# A two-helix minibinder on a Rieske domain protein

A phenylalanine on a loop of the target lies amid the aromatic side chains of both binder helices. Around it are a second phenylalanine, a leucine and a rim of acidic and polar residues, with a hydrophobic helix farther off. The target is a Rieske domain-containing protein from Bacteroidota, or possibly one domain of it.

Target sequence: MKRSTAISKIRIFVSFACTVLLMGCEGNYVSSIPNYPVFLDIDLRLAPYNTTLKNNNNSYVLFEEPRMGKELTDRIGYGGVIVYADFEGKYCAFDLACPHEALPSVKVKPNDLGQLVCDSCSSVYDISFGVGHPTKGPSKEGLKRYKTMLQGDLLRVTK

Starting minibinder: NEEEEEFSSYKDYFKEFKKYFKKFLKFLKKRFLKILKKKGEEDLSEEEEEKEYFKFLKKHGKQYLKNFLIYFLEKLEEKLEKQ

A model of the two together, with the target as the first chain:
């Protein structure tokens, strides 16, 4: 009596809708972005993050190189990392390499609409909601997402 | 009483959707105002601002809604997997 038919129907529908949406966005499930190491410890209390990310929805910071003084520990993936505060103020992270071009030197660039745009192939990816799915252009693959963990004001980005 | 359980389940999911949709609406307005500020049009009258907001929604609203719905379906999938 605890489970209802409506819950089962909703689960089936949501699972089917998610599957269809994912199928519509891809070919085979092999990421075009190689699995390079990712590790960034970010103290949101310190400059520049206290004015660029902390309590600042729809803001971002780019990590295109290991930070000065952190060269031994920073790992920035394939094309680099963008750390983004989404519409809810939650932090998400993506690789900067365009998944369509799949070269570490071909990076997406942010604009004022919460999009990352590849100048080479004109693909557009939306990160406003923390997903990074393609919305325009030739790419059928979204941006490579990385894991984020926030503990107090300490934000950790890992693969 | 299967019908009552089904109705209660739909009510719970609709409540969740309303929560996220309110956040989405606030986000749209905030982004519009940021774009307006960048264009130097901060001093519009209320009627002029509303007209510009509808133009913004006409140009970008469908894509933002689609992107939001994909996000919301991911959140629902995560919640259902935990049960």
């Amino acid at each position: 009596m605890k489970r209802s038919t409506a819950i089962s129907k909703i689960r089936i529908f949501v699972s089917f809708a998610c599957t269809v949406l994912l199928m519509g966005c891809e070919g085979n499930y092999v990421s075009s972005i190689p699995n390079y190491p990712v590790f960034l410890d970010i103290d949101l209390r310190l400059a520049p993050y206290n004015t660029t990310l902390k309590n600042n929805n729809n803001s971002y910071v780019l990590f295109e190189e290991p930070r000065m003084g952190k060269e031994l520990t920073d790992r920035i993936g394939y094309g680099g990392v963008i750390v983004y505060a989404d519409f809810e103020g939650k932090y998400c992270a993506f690789d900067l390499a365009c998944p369509h071009e799949a070269l570490p030197s071909v990076k997406v660039k942010p604009n004022d609409l919460g999009q990352l745009v590849c100048d080479s192939c004109s693909s557009v990816y939306d990160i406003s909601f923390g997903v990074g799915h393609p919305t325009k252009g030739p790419s059928k693959e979204g941006l490579k997402r990385y894991k984020t963990m926030l503990q107090g004001d300490l934000l950790r980005v890992t693969k | 009483n299967e019908e009552e359980e089904e109705f209660s389940s739909y009510k719970d999911y609709f409540k969740e959707f309303k929560k996220y949709f309110k956040k989405f609406l606030k986000f749209l307005k905030k982004r519009f105002l940021k774009i307006l500020k960048k264009k130097g049009e901060e001093d519009l009258s209320e009627e002029e601002e509303e007209k510009e907001y509808f133009k913004f929604l006409k140009k970008h609203g469908k894509q933002y809604l689609k992107n939001f719905l994909i996000y919301f379906l991911e959140k629902l999938e995560e919640k259902l997997e935990k049960q």

All structures and outcomes here are computational predictions, untested by experiment. Each trial makes swaps in the template, the best binder so far, and is judged against it.

## The rim at target Phe87 and Glu88

Trial 1 pairs Lys23Phe with Glu77Val and is predicted to be damaging. In the template, Lys23 on the first helix lies against the target's Phe87 and forms a salt bridge with its Glu88, while Glu77 on the second helix touches target Cys18. Phenylalanine cannot keep that salt bridge, which may be the cost. The variant has no reliable docking position, however, and neither swap can be blamed alone.

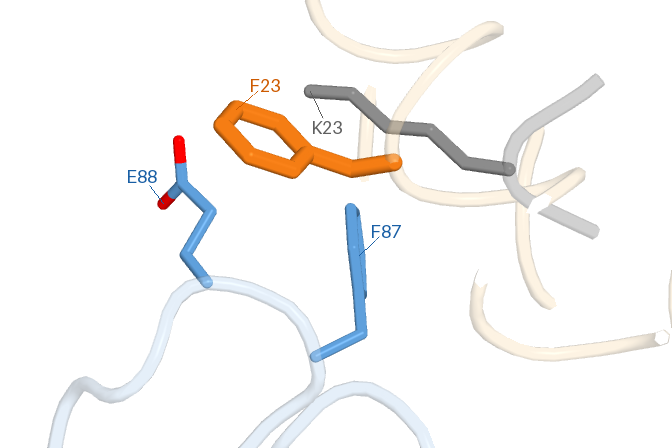
Lys23Phe beside target Phe87 and Glu88, with the old side chain gray, the new one orange and target residues blue. The close-ups each come from a single predicted structure, whose polar contacts are dashed; some don't hold up in repeat predictions, and the text doesn't count them.

In trial 2, Tyr13Phe with Tyr71Ile also proves damaging in the prediction. Binder Tyr13 has no lasting contact, but Tyr71 rests against the target's Phe87, Phe129 and Val131 and hydrogen-bonds to its Glu88. Isoleucine offers neither the flat ring nor the hydroxyl, making it the likelier cause, although the variant's placement is too uncertain to confirm this.

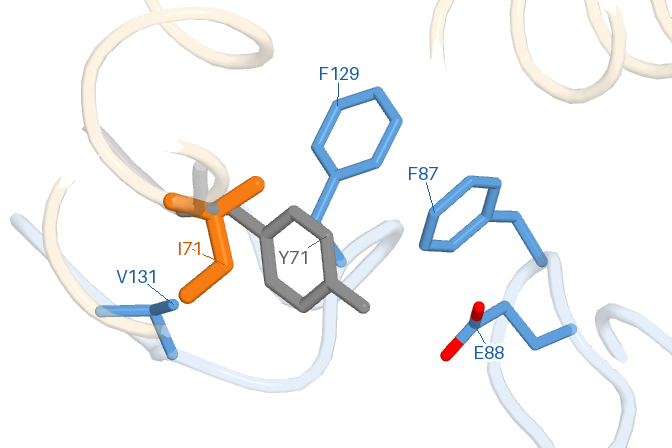
Tyr71Ile overlaid on the template's pose, with target Phe87, Glu88, Phe129 and Val131.

## The target's hydrophobic helix and aromatic patch

Trial 3 tests Glu77Lys alone, and the swap is predicted to be strongly advantageous. Where the glutamate touched target Cys18, the lysine lies against target Leu22, a turn farther along the helix. Its long hydrocarbon stem plausibly suits that greasy surface, and the charge reversal may help near target Glu26, though no salt bridge appears. Lys77 enters the template.

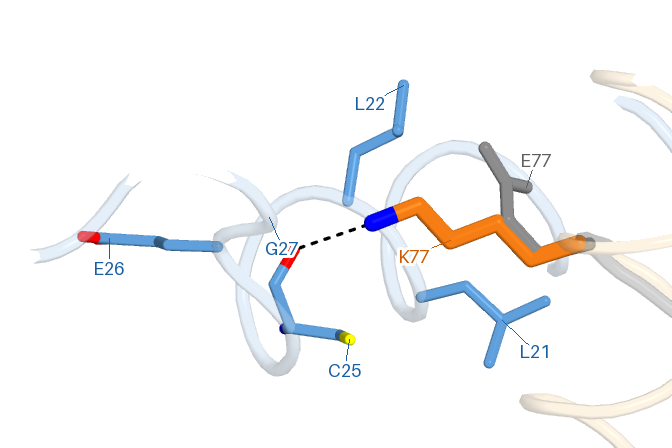
Glu77Lys, with the old binder overlaid on the new pose, near target Leu21, Leu22, Cys25 and Glu26.

Glu2Tyr and Tyr71His, combined in trial 4, are predicted to be severely damaging, and the variant finds no dependable pose. Binder Glu2 has no regular partner, whereas Tyr71 still joins the target's Phe87, Phe129 and Glu88. Histidine keeps a ring, but a smaller, more polar one. Together with the isoleucine result, this suggests that the position needs both the reach and the hydroxyl of tyrosine, though neither replacement is tested alone.

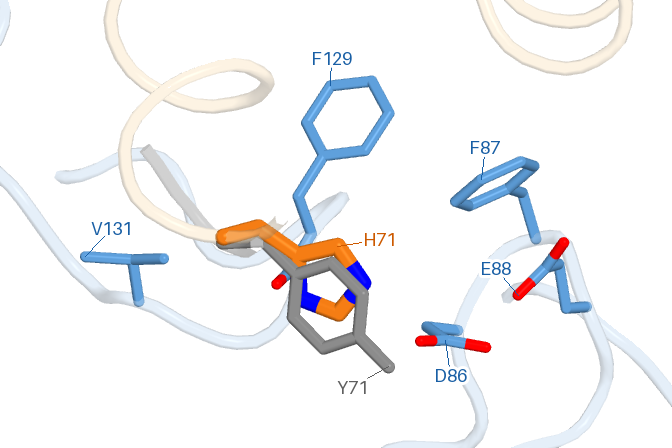
Tyr71His among target Asp86, Phe87, Glu88, Phe129 and Val131.

Severe damage is also predicted for trial 5, Ile35Phe with Leu80Ile. Binder Ile35 only grazes the target's Asp112 and Leu113, and Leu80 just brushes its Cys18. Such light contacts do not explain why the variant can no longer be placed reliably. A bulkier ring or a beta-branched side chain might disturb the binder's own helices.

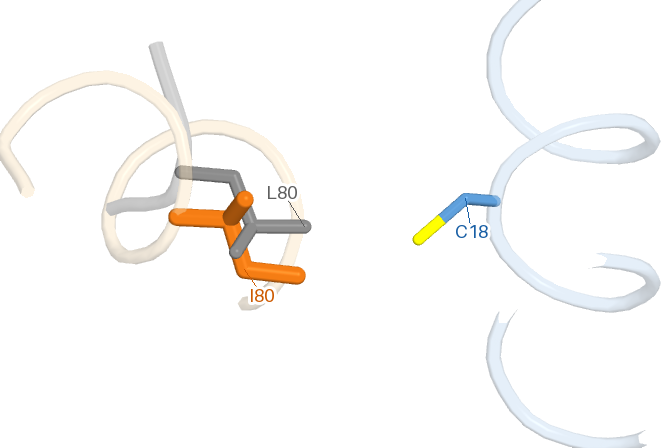
Leu80Ile overlaid on the template's pose, beside target Cys18.

## From target His133 to Leu113

Trial 6 introduces Leu65Tyr and Ile70Val, a pair predicted to be advantageous. Binder position 65 makes no sustained target contact with either side chain. Ile70 touched target His133, while the smaller valine meets both His133 and Val131, perhaps because it lets the helix settle closer. Binder Arg31 also shifts its backbone hydrogen bond from target Leu113 to Asp112 and comes to rest against target Asn58. The credit cannot be divided, and both swaps are carried forward.

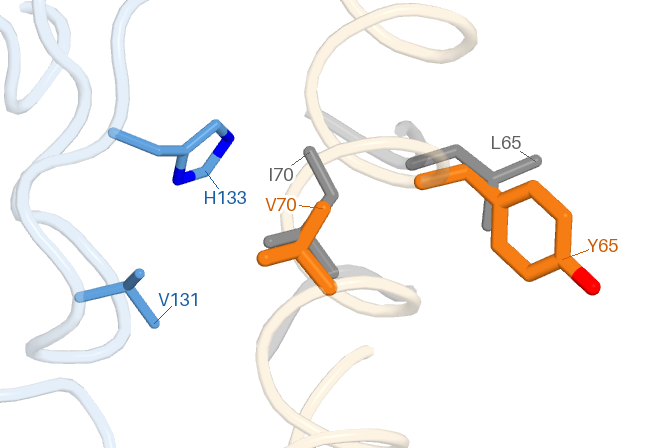
Ile70Val and Leu65Tyr, with target Val131 and His133.

The swaps of trial 7, Lys23Glu and His60Lys, are predicted to be highly damaging. Binder Glu23 still lies against the target's Phe87 and Glu88, but it replaces a salt bridge with neighbouring negative charges. Lys60 gives up the histidine's contact with target Leu113, and binder Arg31 loses its hold on target Asn58 and Tyr84. Either swap could be responsible, although both replacements of Lys23 are consistent with a need for positive charge there.

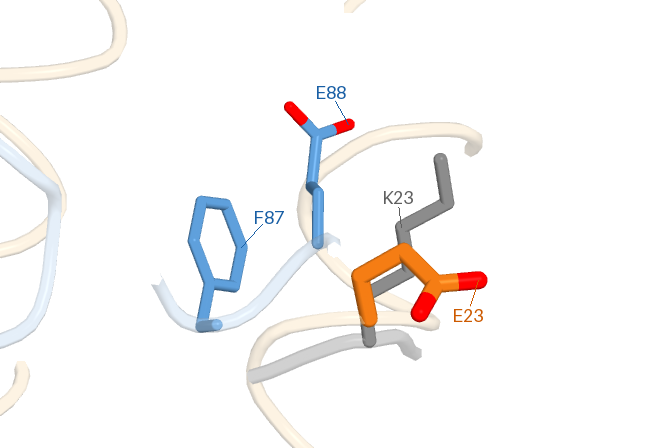
Lys23Glu beside target Phe87 and Glu88.

Trial 8, Phe14Ile with Phe68Trp, is predicted to be tolerated, but brings no gain and is not kept. Tryptophan meets target Phe129 as the phenylalanine did, so there seems to be room for a larger ring. Binder position 14 lets go of target Ile10, and binder Tyr20 and Lys23 slip off target Glu88 and Phe87, respectively, at no evident net cost.

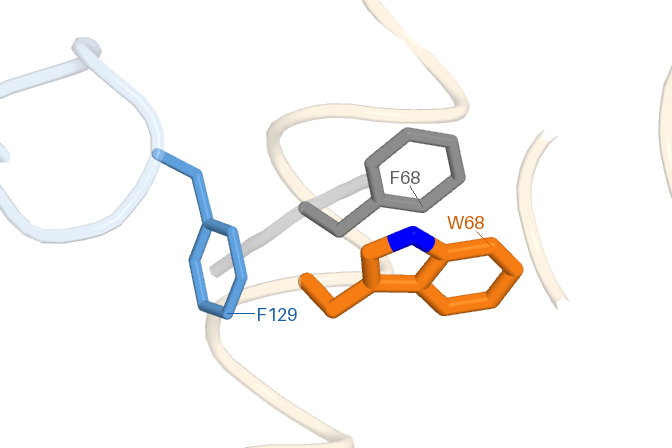
Phe68Trp against target Phe129.

For trial 9, the prediction is that Tyr20Lys with Arg31Met is advantageous. Binder Tyr20 merely rested against target Glu88; lysine keeps that contact and adds a salt bridge, despite the like charge of target Lys90 nearby. Met31 retains the arginine's contact with target Leu113 but abandons target Asn58 and the hydrogen bonds to target Tyr84 and the Asp112 backbone. A neutral, flexible chain may be cheaper to bury beside a leucine than a charged one.

Elsewhere, binder Phe24 gains target Phe87, binder Lys34 reaches the backbone of target Asn57, and binder Phe27 leaves target Phe129. Both swaps join the template, their separate contributions unknown.

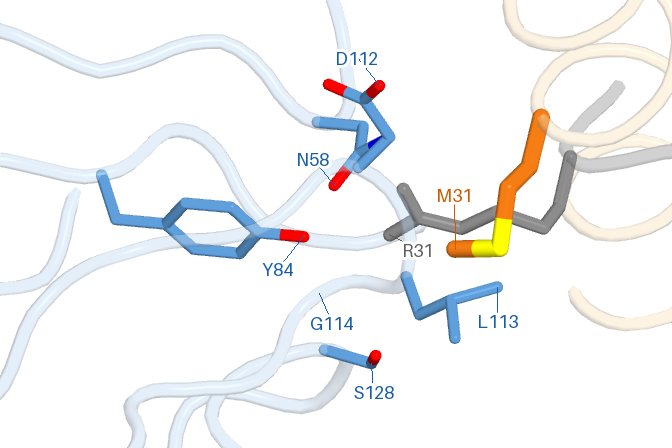
Arg31Met among target Asn58, Tyr84, Asp112, Leu113 and Ser128.

Asn67Ser, alone in trial 10, is predicted to be neutral. The binder's asparagine hydrogen-bonds to the target's Asp126 and His133 and nestles against them and Phe129. Serine keeps the bond to His133 and still touches Asp126 and Phe129, so the bond to Asp126 appears dispensable. The template retains Asn67.

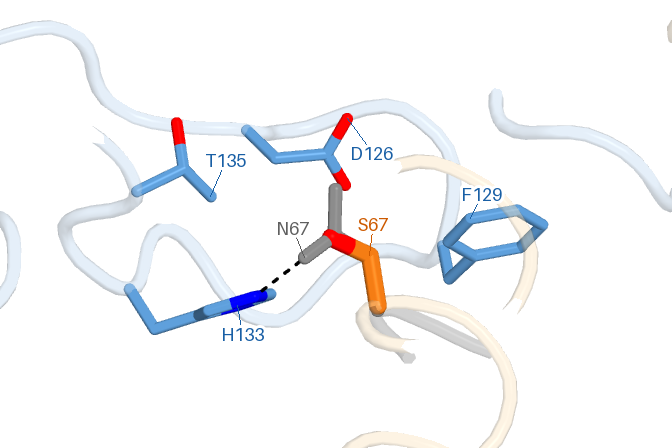
Asn67Ser with target Asp126, Phe129, His133 and Thr135.

## The edge at target Asn57 and the binder's outer positions

Trial 11 combines Glu2Asp with Phe27Met and is predicted to be tolerated, leaving the template unchanged. Binder position 2 stays clear of the target. Phe27 touches the target's Asn57, Asn58, Phe87 and Ser128, and methionine trades Asn57 for Phe129. Binder Lys30 takes over the bond to the target Asn57 backbone from Lys34, which pairs with target Asp112, and binder Ile35 meets target Leu113. Against these gains, binder Tyr64 loses target Phe129 and Lys20 rests less closely on target Glu88.

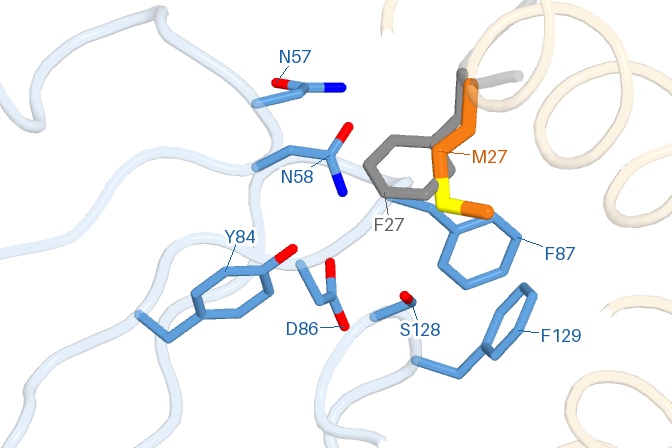
Phe27Met among target Asn57, Asn58, Phe87, Ser128 and Phe129.

No appreciable change is predicted in trial 12, which makes Glu2Asp and Glu78Lys. Neither original binder residue has a stable target partner. Lys78 brings a positive charge near target Arg145, and binder Lys77 slides from target Leu22 to Cys25. Any repulsion seems mild, perhaps because lysine can turn toward water. Neither swap is retained.

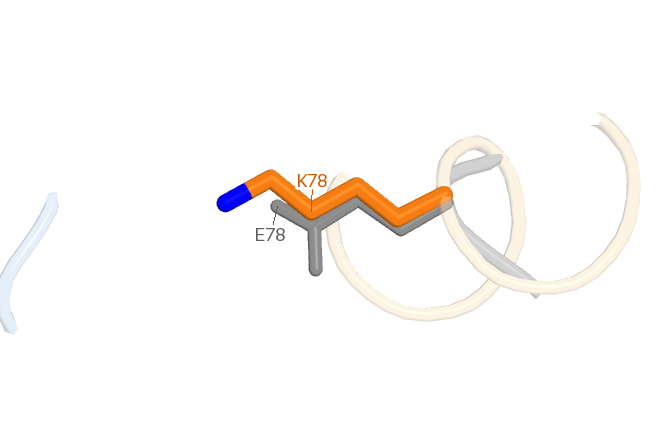
Glu78Lys, with the old binder overlaid on the new pose and no target residue near enough to draw.

Trial 13 isolates Phe27Met, which is predicted to be tolerated without improving on the template. Methionine again exchanges target Asn57 for Phe129, and the binder's Lys30 and Lys34 rearrange as before. Binder Tyr64 leaves target Phe129 and leans on target Leu113. The position apparently needs hydrophobic bulk more than it needs a ring.

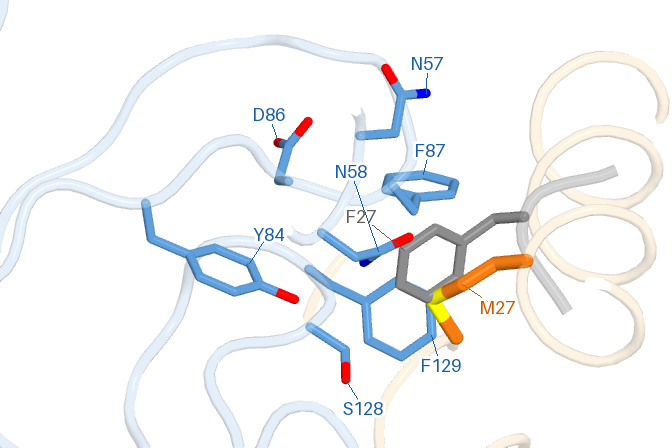
Phe27Met with target Asn57, Asn58, Tyr84, Phe87, Ser128 and Phe129.

In trial 14, Glu2Asp and Lys29Arg come out neutral in the prediction and are set aside. Both swaps preserve charge, and neither binder position engages the target before or after, so the interface has little to respond to.

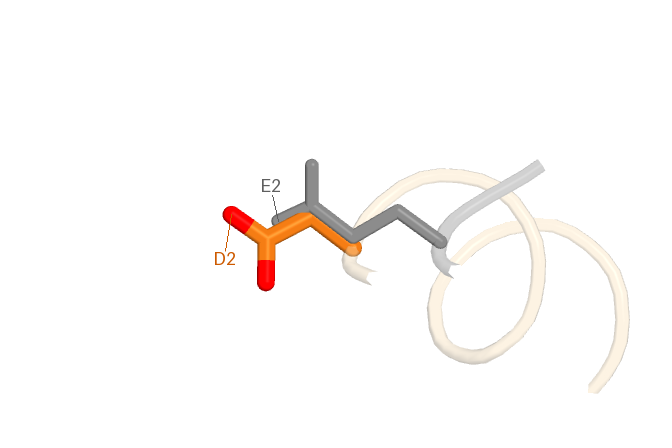
Glu2Asp, with no target residue near enough to draw.

Phe27Met returns with Lys34Arg in trial 15, a combination predicted to be tolerated. Arginine extends the lysine's backbone hydrogen bonding from target Asn57 to Asn58 as well. Binder Lys30 bonds to target Asn56 and the Asn57 backbone, and binder Met31 touches target Asn58. Met27 again gains target Phe129 while binder Tyr64 loses it. The richer polar network yields no net benefit, and the template stands.

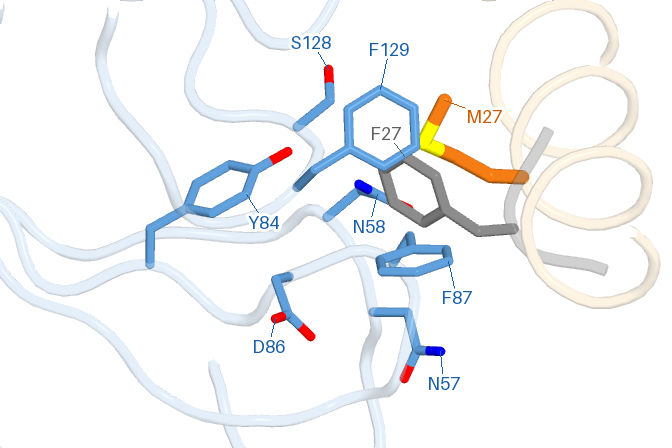
Phe27Met beside target Asn57, Asn58, Asp86, Phe87, Ser128 and Phe129.

Trial 16 makes Lys30Arg and Lys34Arg, with a predicted effect that is again neutral. Arg30 lies against target Asn57, where the lysine had no persistent contact. Arg34 keeps the backbone bond to target Asn57 and adds bonds to the target's Asn56 and Asn57 side chains. Hydrogen bonds at this edge probably just replace those to water. The lysines stay.

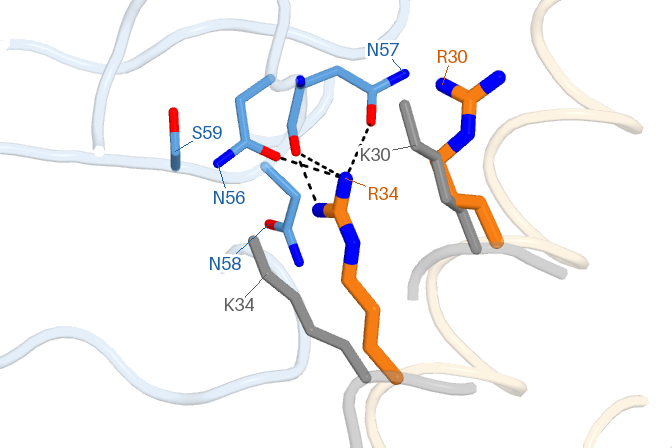
Lys34Arg and Lys30Arg near target Asn56, Asn57, Asn58 and Ser59.

## The whole interface

The best design is the template from trial 9, carrying Tyr20Lys, Arg31Met, Leu65Tyr, Ile70Val and Glu77Lys. It is predicted to be far better than the start, with a confidently modelled interface.

Final minibinder: NEEEEEFSSYKDYFKEFKKKFKKFLKFLKKMFLKILKKKGEEDLSEEEEEKEYFKFLKKHGKQYYKNFLVYFLEKLKEKLEKQ

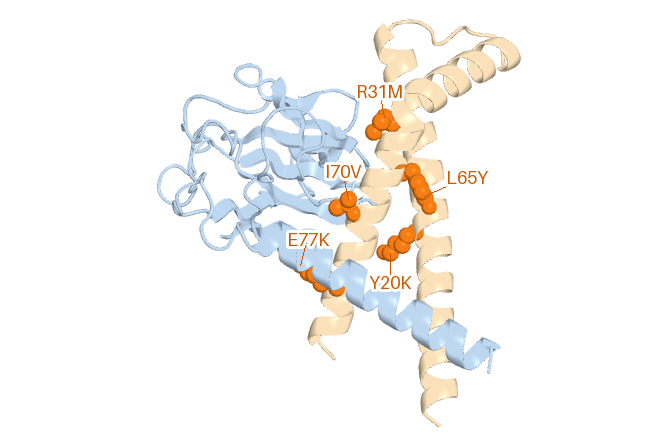
The final complex, with the target pale blue, the binder pale orange and side chains that differ from the start as orange spheres.

The predictions favor a hydrophobic cover over the target's Phe87 and Phe129, supplied by binder Phe24, Phe27, Tyr64, Phe68 and Tyr71. Position 27 accepts methionine and position 68 tryptophan, while Tyr71, which also bonds to target Glu88, is best left alone. Near target Leu113 they favor binder Met31 with His60 retained, and near target His133 a compact Val70 and a small polar residue at 67.

Around this core, the favored binder places lysines at 20 and 23 facing target Glu88, and keeps salt bridges from its Glu6, Lys38 and Glu74 to the target's Arg11, Asp112 and Arg145, respectively. Binder Leu73 and Lys77 meet the target's hydrophobic helix, and Lys77 is the only swap shown to help by itself. Extra hydrogen bonds around target Asn57 offer no predicted gain. On the evidence of paired swaps, the changes to avoid are removing the positive charge at 23, shrinking Tyr71, and combining phenylalanine at 35 with isoleucine at 80.